The target is a CHCH domain-containing protein from Heterotrichida.

Target sequence: MSWNFFDSWKSKRSSEKPIKCNEKEMADQESKCKKIYSVWQECVDNCGFNDPVCREKHLDKYYKCVTIQNRMKTYLLDQDLHK

Starting antibody Fv, numbered sequentially along each chain: VH: EVQLQESGPSLVKPSQTLSLTCSVTGDSVTSNWWSWIRKFPGNKLEYMGYIGKSGSTNYHPSLKSRISITRDTSKNQYYLQLNSVTTEDTATYYCASLFNGVWGAGTTVTVSS VL: DIVLTQSPATLSVTPGDSVSLSCRASQSVYGFLHWYQQKSHESPRLLIKYASMSSSGIPSRFSGSGSGTDFTLSINSVETEDFGMYFCQQMYLMLLTFGGGTKLEIK

All structures and binding effects described here are computed, and however plausible, none has been measured.

## Variant 1: VH Lys53→Leu / VL Phe32→Tyr

VH Lys53 forms a salt bridge with target Glu42 and a backbone hydrogen bond to Asp45, while VL Phe32 rests against target Leu59 and Tyr63. The variant ranks lower than the starting design, which remains the incumbent. No reliable pose emerges. Leucine cannot keep the salt bridge, and the added hydroxyl may suit a nonpolar patch poorly.

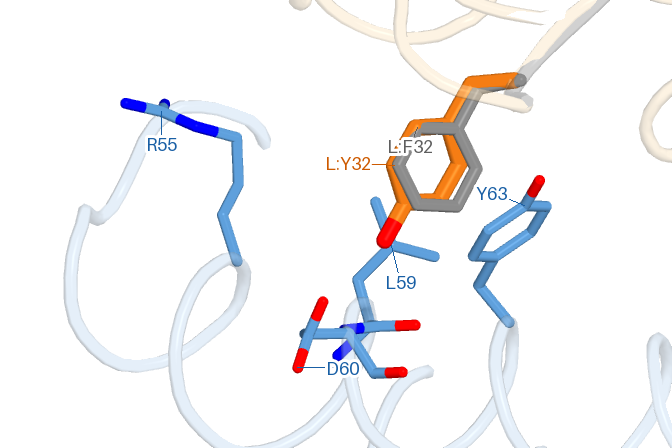
VL Phe32→Tyr on the earlier pose, with the old side chain gray, the new one orange, and target residues including Leu59 and Tyr63 blue. Dashes in these pictures mark polar contacts in a single prediction; the discussion ignores those that don't recur across predictions.

## Variant 2: VH Tyr50→Lys / VH Ser54→Ala

VH Tyr50 grazes target Val44 and Phe49, and VH Ser54 hydrogen-bonds to target Asp45 through both backbone and side chain. The pair underperforms in silico and cannot be placed with confidence. Likely costs are a charge beside hydrophobic residues and the loss of the serine hydroxyl.

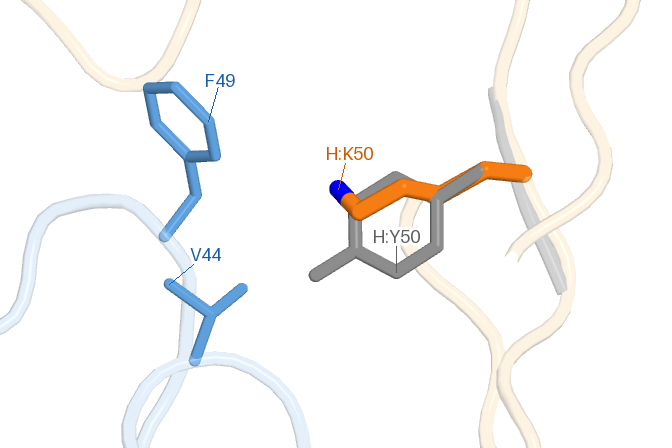
VH Tyr50→Lys on the earlier pose, beside target Val44 and Phe49.

## Variant 3: VH Trp33→Val / VL Tyr92→Asn

VH Trp33 lies against target Gln41 and Asp45, hydrogen-bonding to the latter, and VL Tyr92 leans on target Arg55. Predicted affinity decreases. The new contacts are uncertain, but both substitutions replace broad rings with small side chains, and valine cannot supply the indole's hydrogen bond.

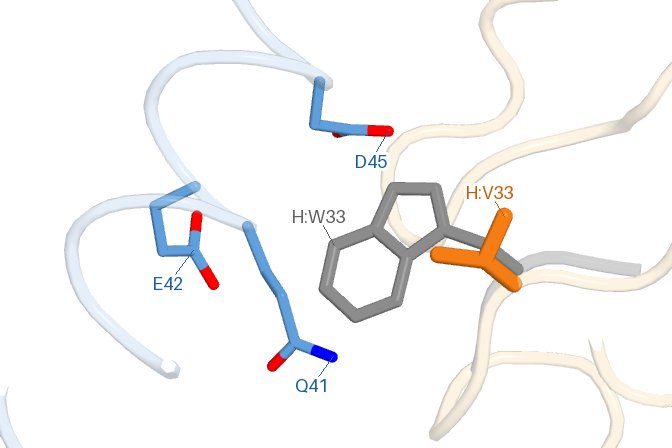
VH Trp33→Val on the earlier pose, near target Gln41, Glu42 and Asp45.

## Variant 4: VH Gly52→Asn / VH Lys53→Arg

In CDR-H2, VH Gly52 only brushes target Asp45, while VH Lys53 pairs with target Glu42. This variant ranks higher and becomes the incumbent.

The pose shifts, and VH Arg53 lies along target Gln41 and Asp45, with its salt bridge now going to Asp45. VH Asn52 still makes only marginal contact. VH Trp33 trades target Gln41 for Val44 and Phe49, and VH Ser54 loses its hydrogen bonds to target Asp45. Arginine's broad guanidinium group may fit this helix better, though neither substitution is tested alone.

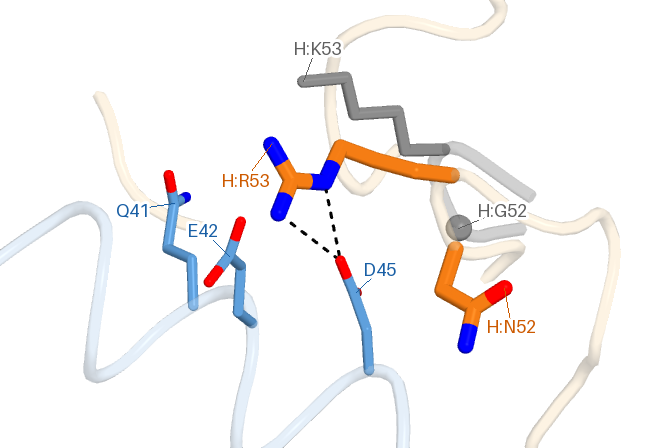
VH Gly52→Asn / VH Lys53→Arg near target Gln41, Glu42 and Asp45, with the old binder laid onto the new pose.

## Variant 5: VL Ser54→Pro / VL Tyr92→Lys

VL Ser54 has no persistent target contact, whereas VL Tyr92 lies against target Arg55. The combination is computed to be strongly unfavorable, with no dependable pose. Lysine may be repelled by the arginine that the ring accommodated, and proline could distort CDR-L2.

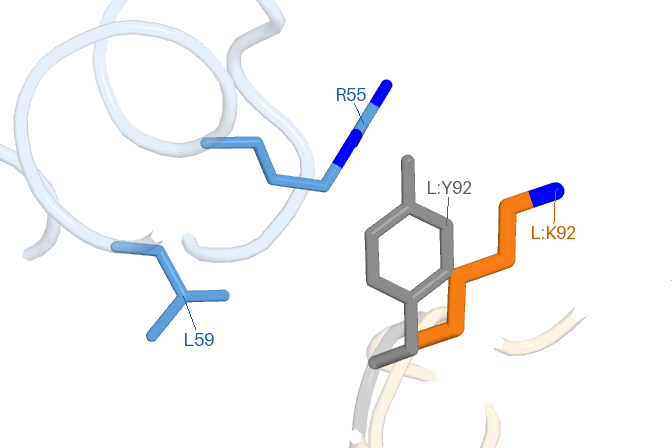
VL Tyr92→Lys on the earlier pose, beside target Arg55 and Leu59.

## Variant 6: VH Trp33→His / VH Phe99→Asp

VH Trp33 touches target Val44, Asp45 and Phe49 and hydrogen-bonds to Asp45. VH Phe99, in CDR-H3, meets target Trp40 and Phe49. The variant ranks far lower. Its placement is unresolved, but shrinking one aromatic side chain and replacing another with a charge plausibly removes too much cover from this hydrophobic patch.

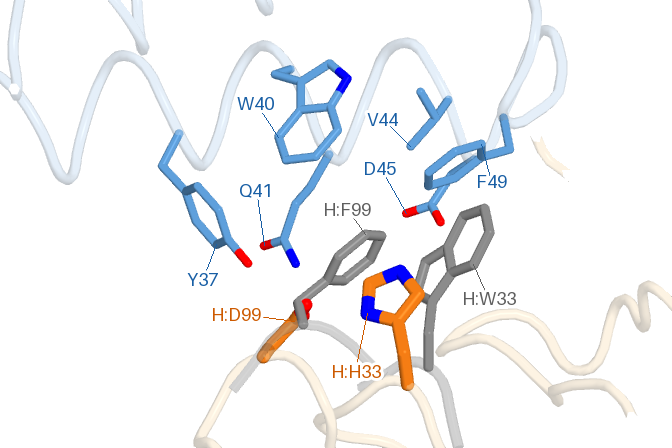
VH Trp33→His / VH Phe99→Asp on the earlier pose, around target Trp40, Val44, Asp45 and Phe49.

## Variant 7: VL Met53→Ala / VL Leu96→Asn

VL Met53 contacts target Val66, and VL Leu96 sits against target Phe49. Predicted affinity decreases sharply, and the complex has no trustworthy pose. Two separate nonpolar contacts are probably weakened, one by truncation and the other by a polar amide.

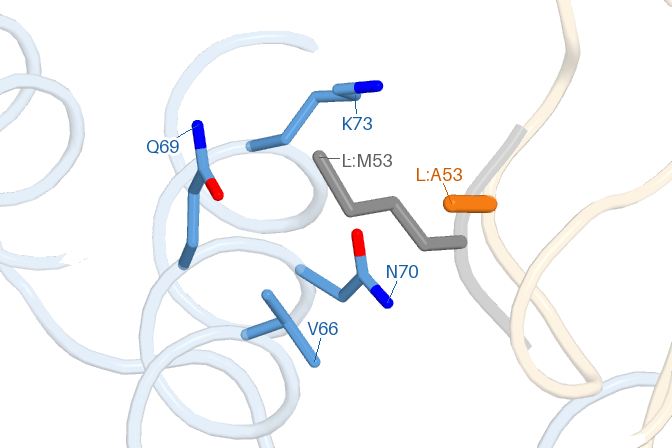
VL Met53→Ala near target Val66, Gln69, Asn70 and Lys73.

## Variant 8: VL Tyr30→Arg / VL Gly31→Ser

In CDR-L1, VL Tyr30 has no stable partner and VL Gly31 just reaches target Tyr63. The variant outperforms the incumbent in silico by a wide margin, and both substitutions are carried forward.

In a shifted pose, VL Arg30 forms a salt bridge with target Asp60, despite lying near the like charge of target Arg55. VL Ser31 rests on target Tyr63 and hydrogen-bonds to it, while VL Met91 loses contact with target Phe49. The gain probably comes from giving two nearly idle positions complementary polar partners.

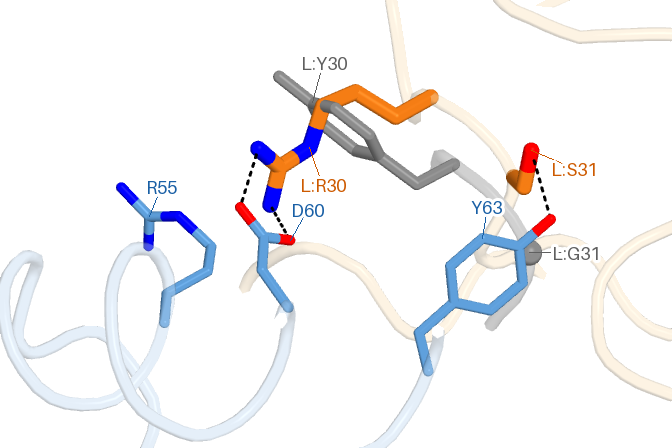
VL Tyr30→Arg / VL Gly31→Ser with target Arg55, Asp60 and Tyr63.

## Variant 9: VH Trp33→His / VH Phe99→Asp

The substitutions of variant 6 recur on the new incumbent. Here VH Trp33 touches target Val44 and Phe49 and hydrogen-bonds to Asp45, while VH Phe99 meets target Trp40 and Phe49. Again the pair ranks far lower and yields no reliable pose. The new CDR-L1 contacts apparently cannot offset the combined change.

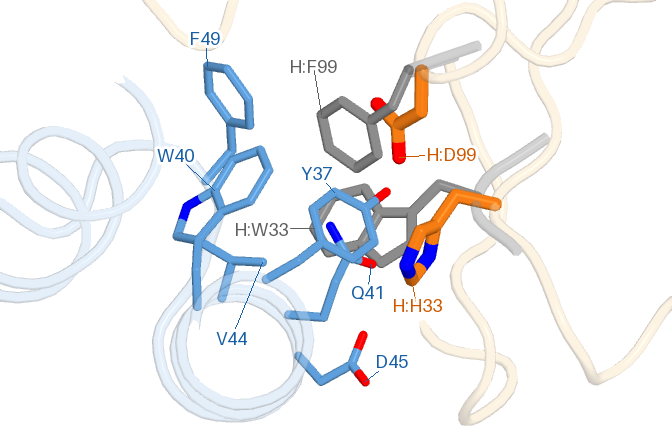
VH Trp33→His / VH Phe99→Asp on the earlier pose, facing target Trp40, Val44, Asp45 and Phe49.

## Variant 10: VH Asn58→Glu / VH Phe99→Asp

VH Asn58 makes no lasting contact, and VH Phe99 lies against target Trp40 and Phe49. Predicted affinity increases, making this variant the incumbent.

VH Glu58 settles against target Gly48 and hydrogen-bonds to the backbone of Phe49. VH Asp99 touches and hydrogen-bonds to target Tyr37. VH Asn52 and Arg53 gain backbone-mediated hydrogen bonds with target Asp45, and VH Leu98 picks up target Phe49 as VH Trp33 releases it. Both carboxylates seem to find suitable donors. Aspartate at VH 99 is thus acceptable in this setting, suggesting that variants 6 and 9 suffer from VH His33 or from lacking VH Glu58.

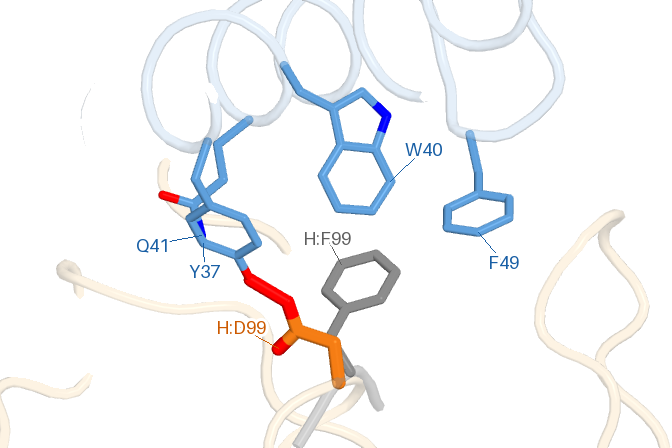
VH Phe99→Asp among target Tyr37, Trp40, Gln41 and Phe49.

## Variant 11: VH Asn32→Asp / VL Met91→Phe

VH Asn32 skims target Tyr37 and Gln41, and VL Met91 again touches target Phe49 in the incumbent. The change is computed to be strongly unfavorable.

VL Phe91 reaches both target Trp40 and Phe49, while VH Asp32 only grazes target Gln41. However, VH Arg53 loses its backbone hydrogen bond, VH Glu58 leaves target Gly48, and VH Leu98 leaves target Phe49. The rigid ring may displace its neighbors, although the added charge could also contribute.

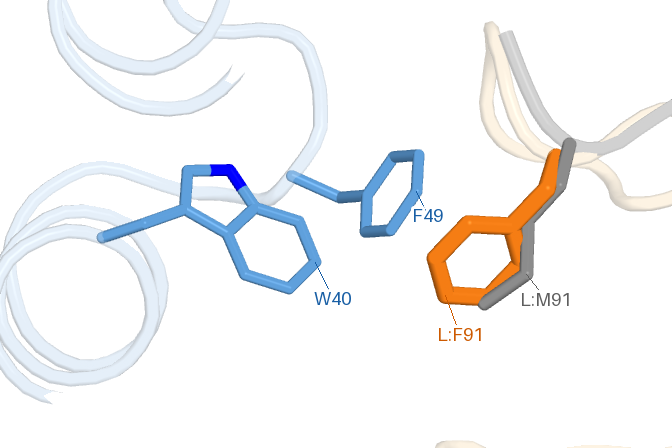
VL Met91→Phe beside target Trp40 and Phe49.

## Variant 12: VH Trp33→His / VL Met91→Phe

VH Trp33 now covers target Trp40, Gln41 and Val44 and hydrogen-bonds to Asp45, while VL Met91 touches target Phe49. The variant underperforms badly in silico.

VH His33 keeps the same partners and VL Phe91 adds target Trp40, so their own contacts do not explain the drop. Elsewhere, VH Asn52 loses its hydrogen bond and VH Glu58 leaves target Gly48. Both substitutions have appeared in other poorly ranked pairs, and either could be responsible.

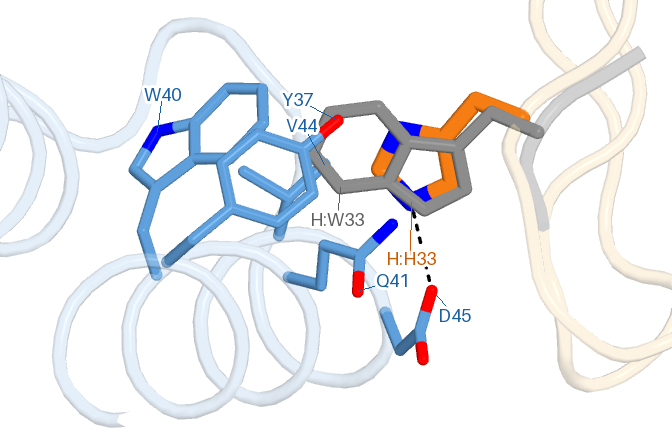
VH Trp33→His with target Trp40, Gln41, Val44 and Asp45.

## Variant 13: VH Arg53→His / VH Glu58→Arg

VH Arg53 hydrogen-bonds to target Gln41 and forms a salt bridge with Asp45, while VH Glu58 engages the target loop at Gly48 and Phe49. Predicted affinity decreases steeply, leaving no convincing pose. Histidine is shorter and mostly neutral, so it probably loses the salt bridge, and arginine cannot replace glutamate as a hydrogen-bond acceptor.

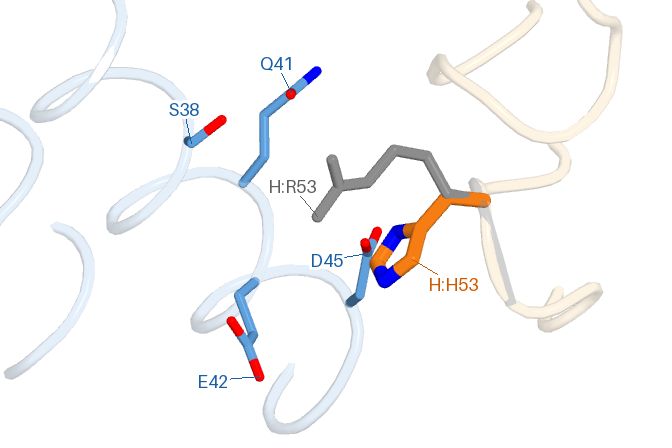
VH Arg53→His on the earlier pose, near target Gln41, Glu42 and Asp45.

## Variant 14: VH Leu98→Val / VL Met53→Ile

VH Leu98 touches target Phe49, and VL Met53 spans target Tyr63, Val66, Thr67 and Asn70. The variant ranks about level with the incumbent, which is retained.

VH Val98 has no consistent contact, and VL Ile53 keeps only target Val66 and Asn70. VL Phe32 takes over from VL Leu93 at target Arg55, while VL Tyr50 exchanges target Val66 for Leu59. These conservative hydrophobic substitutions appear to be absorbed by local repacking.

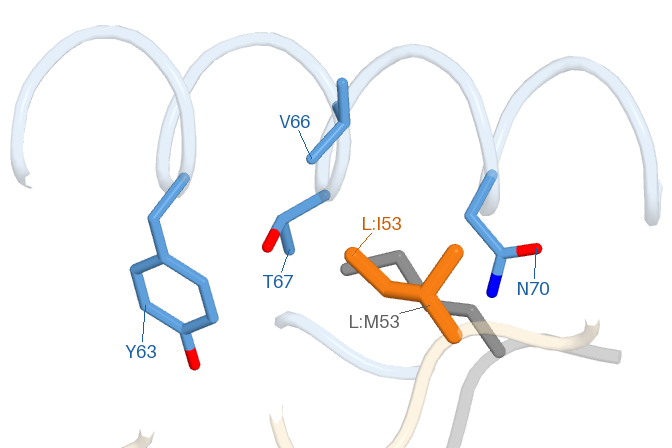
VL Met53→Ile against target Tyr63, Val66, Thr67 and Asn70.

## Variant 15: VH Trp33→Tyr / VH Asn52→Phe

VH Trp33 covers target Trp40, Gln41 and Val44 and bonds to Asp45, whose backbone hydrogen-bonds with VH Asn52. This pair ranks far lower.

VH Tyr33 retains the tryptophan's partners and adds a hydrogen bond to the backbone of target Gln41. VH Phe52 touches target Val44 but gives up Asp45. The backbone-mediated hydrogen bonds of VH Arg53 and Glu58 also disappear, suggesting that a bulky ring at VH 52 disrupts CDR-H2, though the tyrosine may share the blame.

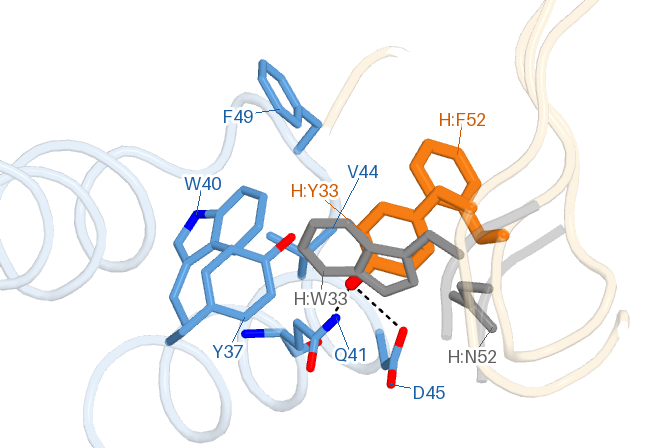
VH Trp33→Tyr / VH Asn52→Phe around target Trp40, Gln41, Val44 and Asp45.

## Variant 16: VH Arg53→Leu / VH Asn100→Leu

VH Arg53 engages target Gln41 and Asp45, whereas VH Asn100 has no regular partner. The substitutions are computed to be highly unfavorable.

The pose moves, VH Leu53 touches only target Gln41, and VH Leu100 remains unengaged. VH Trp33 and Asn52 both lose their hydrogen bonds to target Asp45. Removing the salt bridge probably loosens the surrounding network, consistent with the other variants that drop this positive charge.

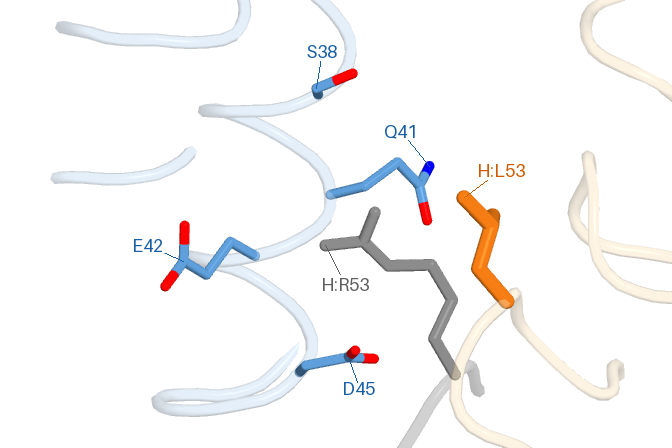
VH Arg53→Leu near target Ser38, Gln41, Glu42 and Asp45.

## Variant 17: VL Ser31→Tyr / VL Tyr50→Arg

VL Ser31 hydrogen-bonds to target Tyr63, and VL Tyr50 nestles among target Tyr62, Tyr63 and Val66. The variant underperforms in silico.

In an altered pose, VL Tyr31 touches target Tyr63 and Thr67 without the hydrogen bond, and VL Arg50 hydrogen-bonds to target Tyr37 and Tyr62. VH Ser54 and Asp99 gain hydrogen bonds too, but VL Arg30 loses a salt bridge that the incumbent makes to target Glu56. The new polar contacts seemingly fail to repay these losses and the reduced packing around target Tyr63 and Val66.

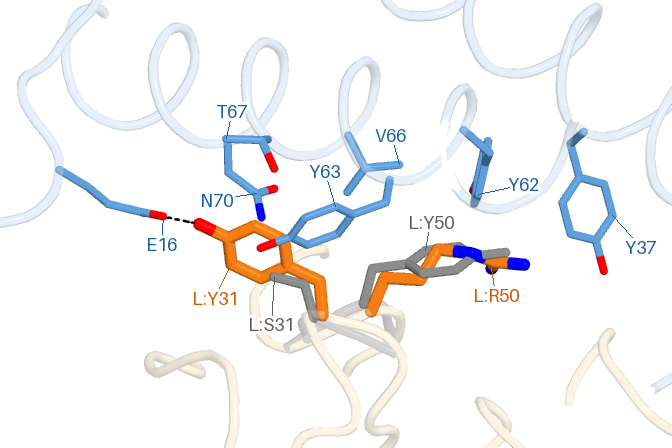
VL Ser31→Tyr / VL Tyr50→Arg near target Tyr37, Tyr62, Tyr63 and Thr67, with the old binder laid onto the new pose.

## Variant 18: VL Phe32→Glu / VL Tyr50→Thr

VL Phe32 covers target Leu59 and Tyr63, and VL Tyr50 covers target Tyr62, Tyr63 and Val66. Predicted affinity decreases greatly.

The binder shifts, leaving VL Glu32 on target Tyr63 alone and VL Thr50 scarcely reaching target Phe5. VL Ser31 loses target Tyr63, while VL Arg30 loses target Glu56 and sits near Arg55. The two rings probably seat VL on this helix and position its polar contacts.

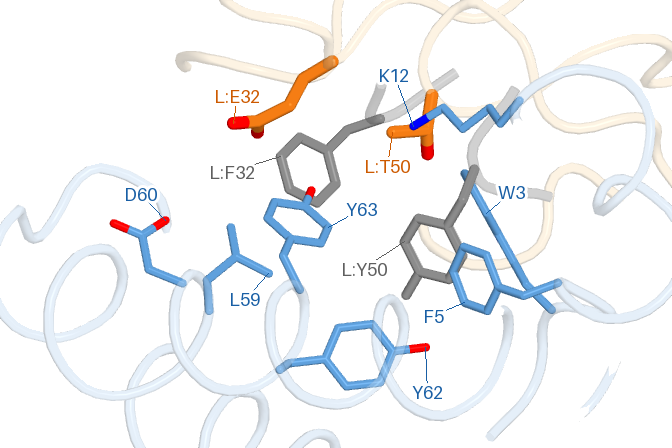
VL Phe32→Glu / VL Tyr50→Thr with target Phe5, Leu59, Tyr62 and Tyr63.

## The final design and what the target favors

Variant 10 is the best design overall. It ranks far higher than the start and has a confidently predicted interface. It carries VH Gly52→Asn / Lys53→Arg / Asn58→Glu / Phe99→Asp and VL Tyr30→Arg / Gly31→Ser.

Final sequence: VH: EVQLQESGPSLVKPSQTLSLTCSVTGDSVTSNWWSWIRKFPGNKLEYMGYINRSGSTEYHPSLKSRISITRDTSKNQYYLQLNSVTTEDTATYYCASLDNGVWGAGTTVTVSS VL: DIVLTQSPATLSVTPGDSVSLSCRASQSVRSFLHWYQQKSHESPRLLIKYASMSSSGIPSRFSGSGSGTDFTLSINSVETEDFGMYFCQQMYLMLLTFGGGTKLEIK

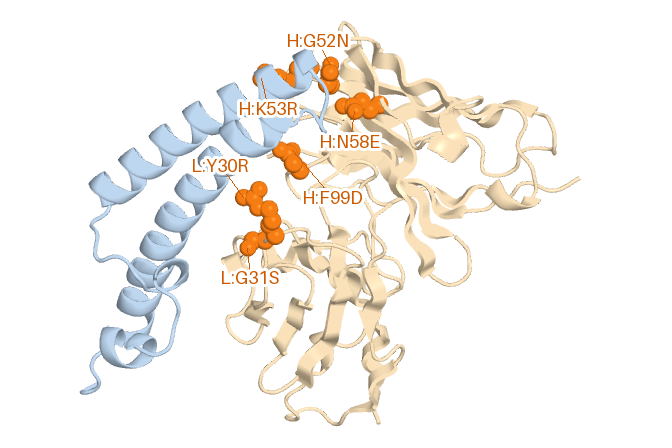
The whole final complex, with the target pale blue, the binder pale orange, and side chains that differ from the start as orange spheres.

Because substitutions come in pairs, preferences at single positions are inferences. On VH, the predictions favor a network around target Gln41 and Asp45, built from tryptophan at VH 33, a compact polar residue at VH 52 and arginine at VH 53. They also favor acidic hydrogen-bond acceptors at VH 58 and 99 together, facing the target's Phe49 backbone and Tyr37.

On VL, they favor arginine at 30 for target Glu56 and Asp60, a small hydroxyl side chain at 31 for target Tyr63, and aromatic rings at 32, 50 and 92. Target Phe49 is best surrounded by the nonaromatic, hydrophobic VL Met91, Met94 and Leu96. VH 98 and VL 53 tolerate conservative hydrophobic replacements.

The predictions argue against removing the positive charge at VH 53, shrinking VH Trp33, placing phenylalanine at VH 52 or VL 91, and exchanging the contacting VL rings for polar or charged side chains. Extra contacts tend not to raise predicted affinity when they disturb the network around target Asp45 or the packing on target Tyr63.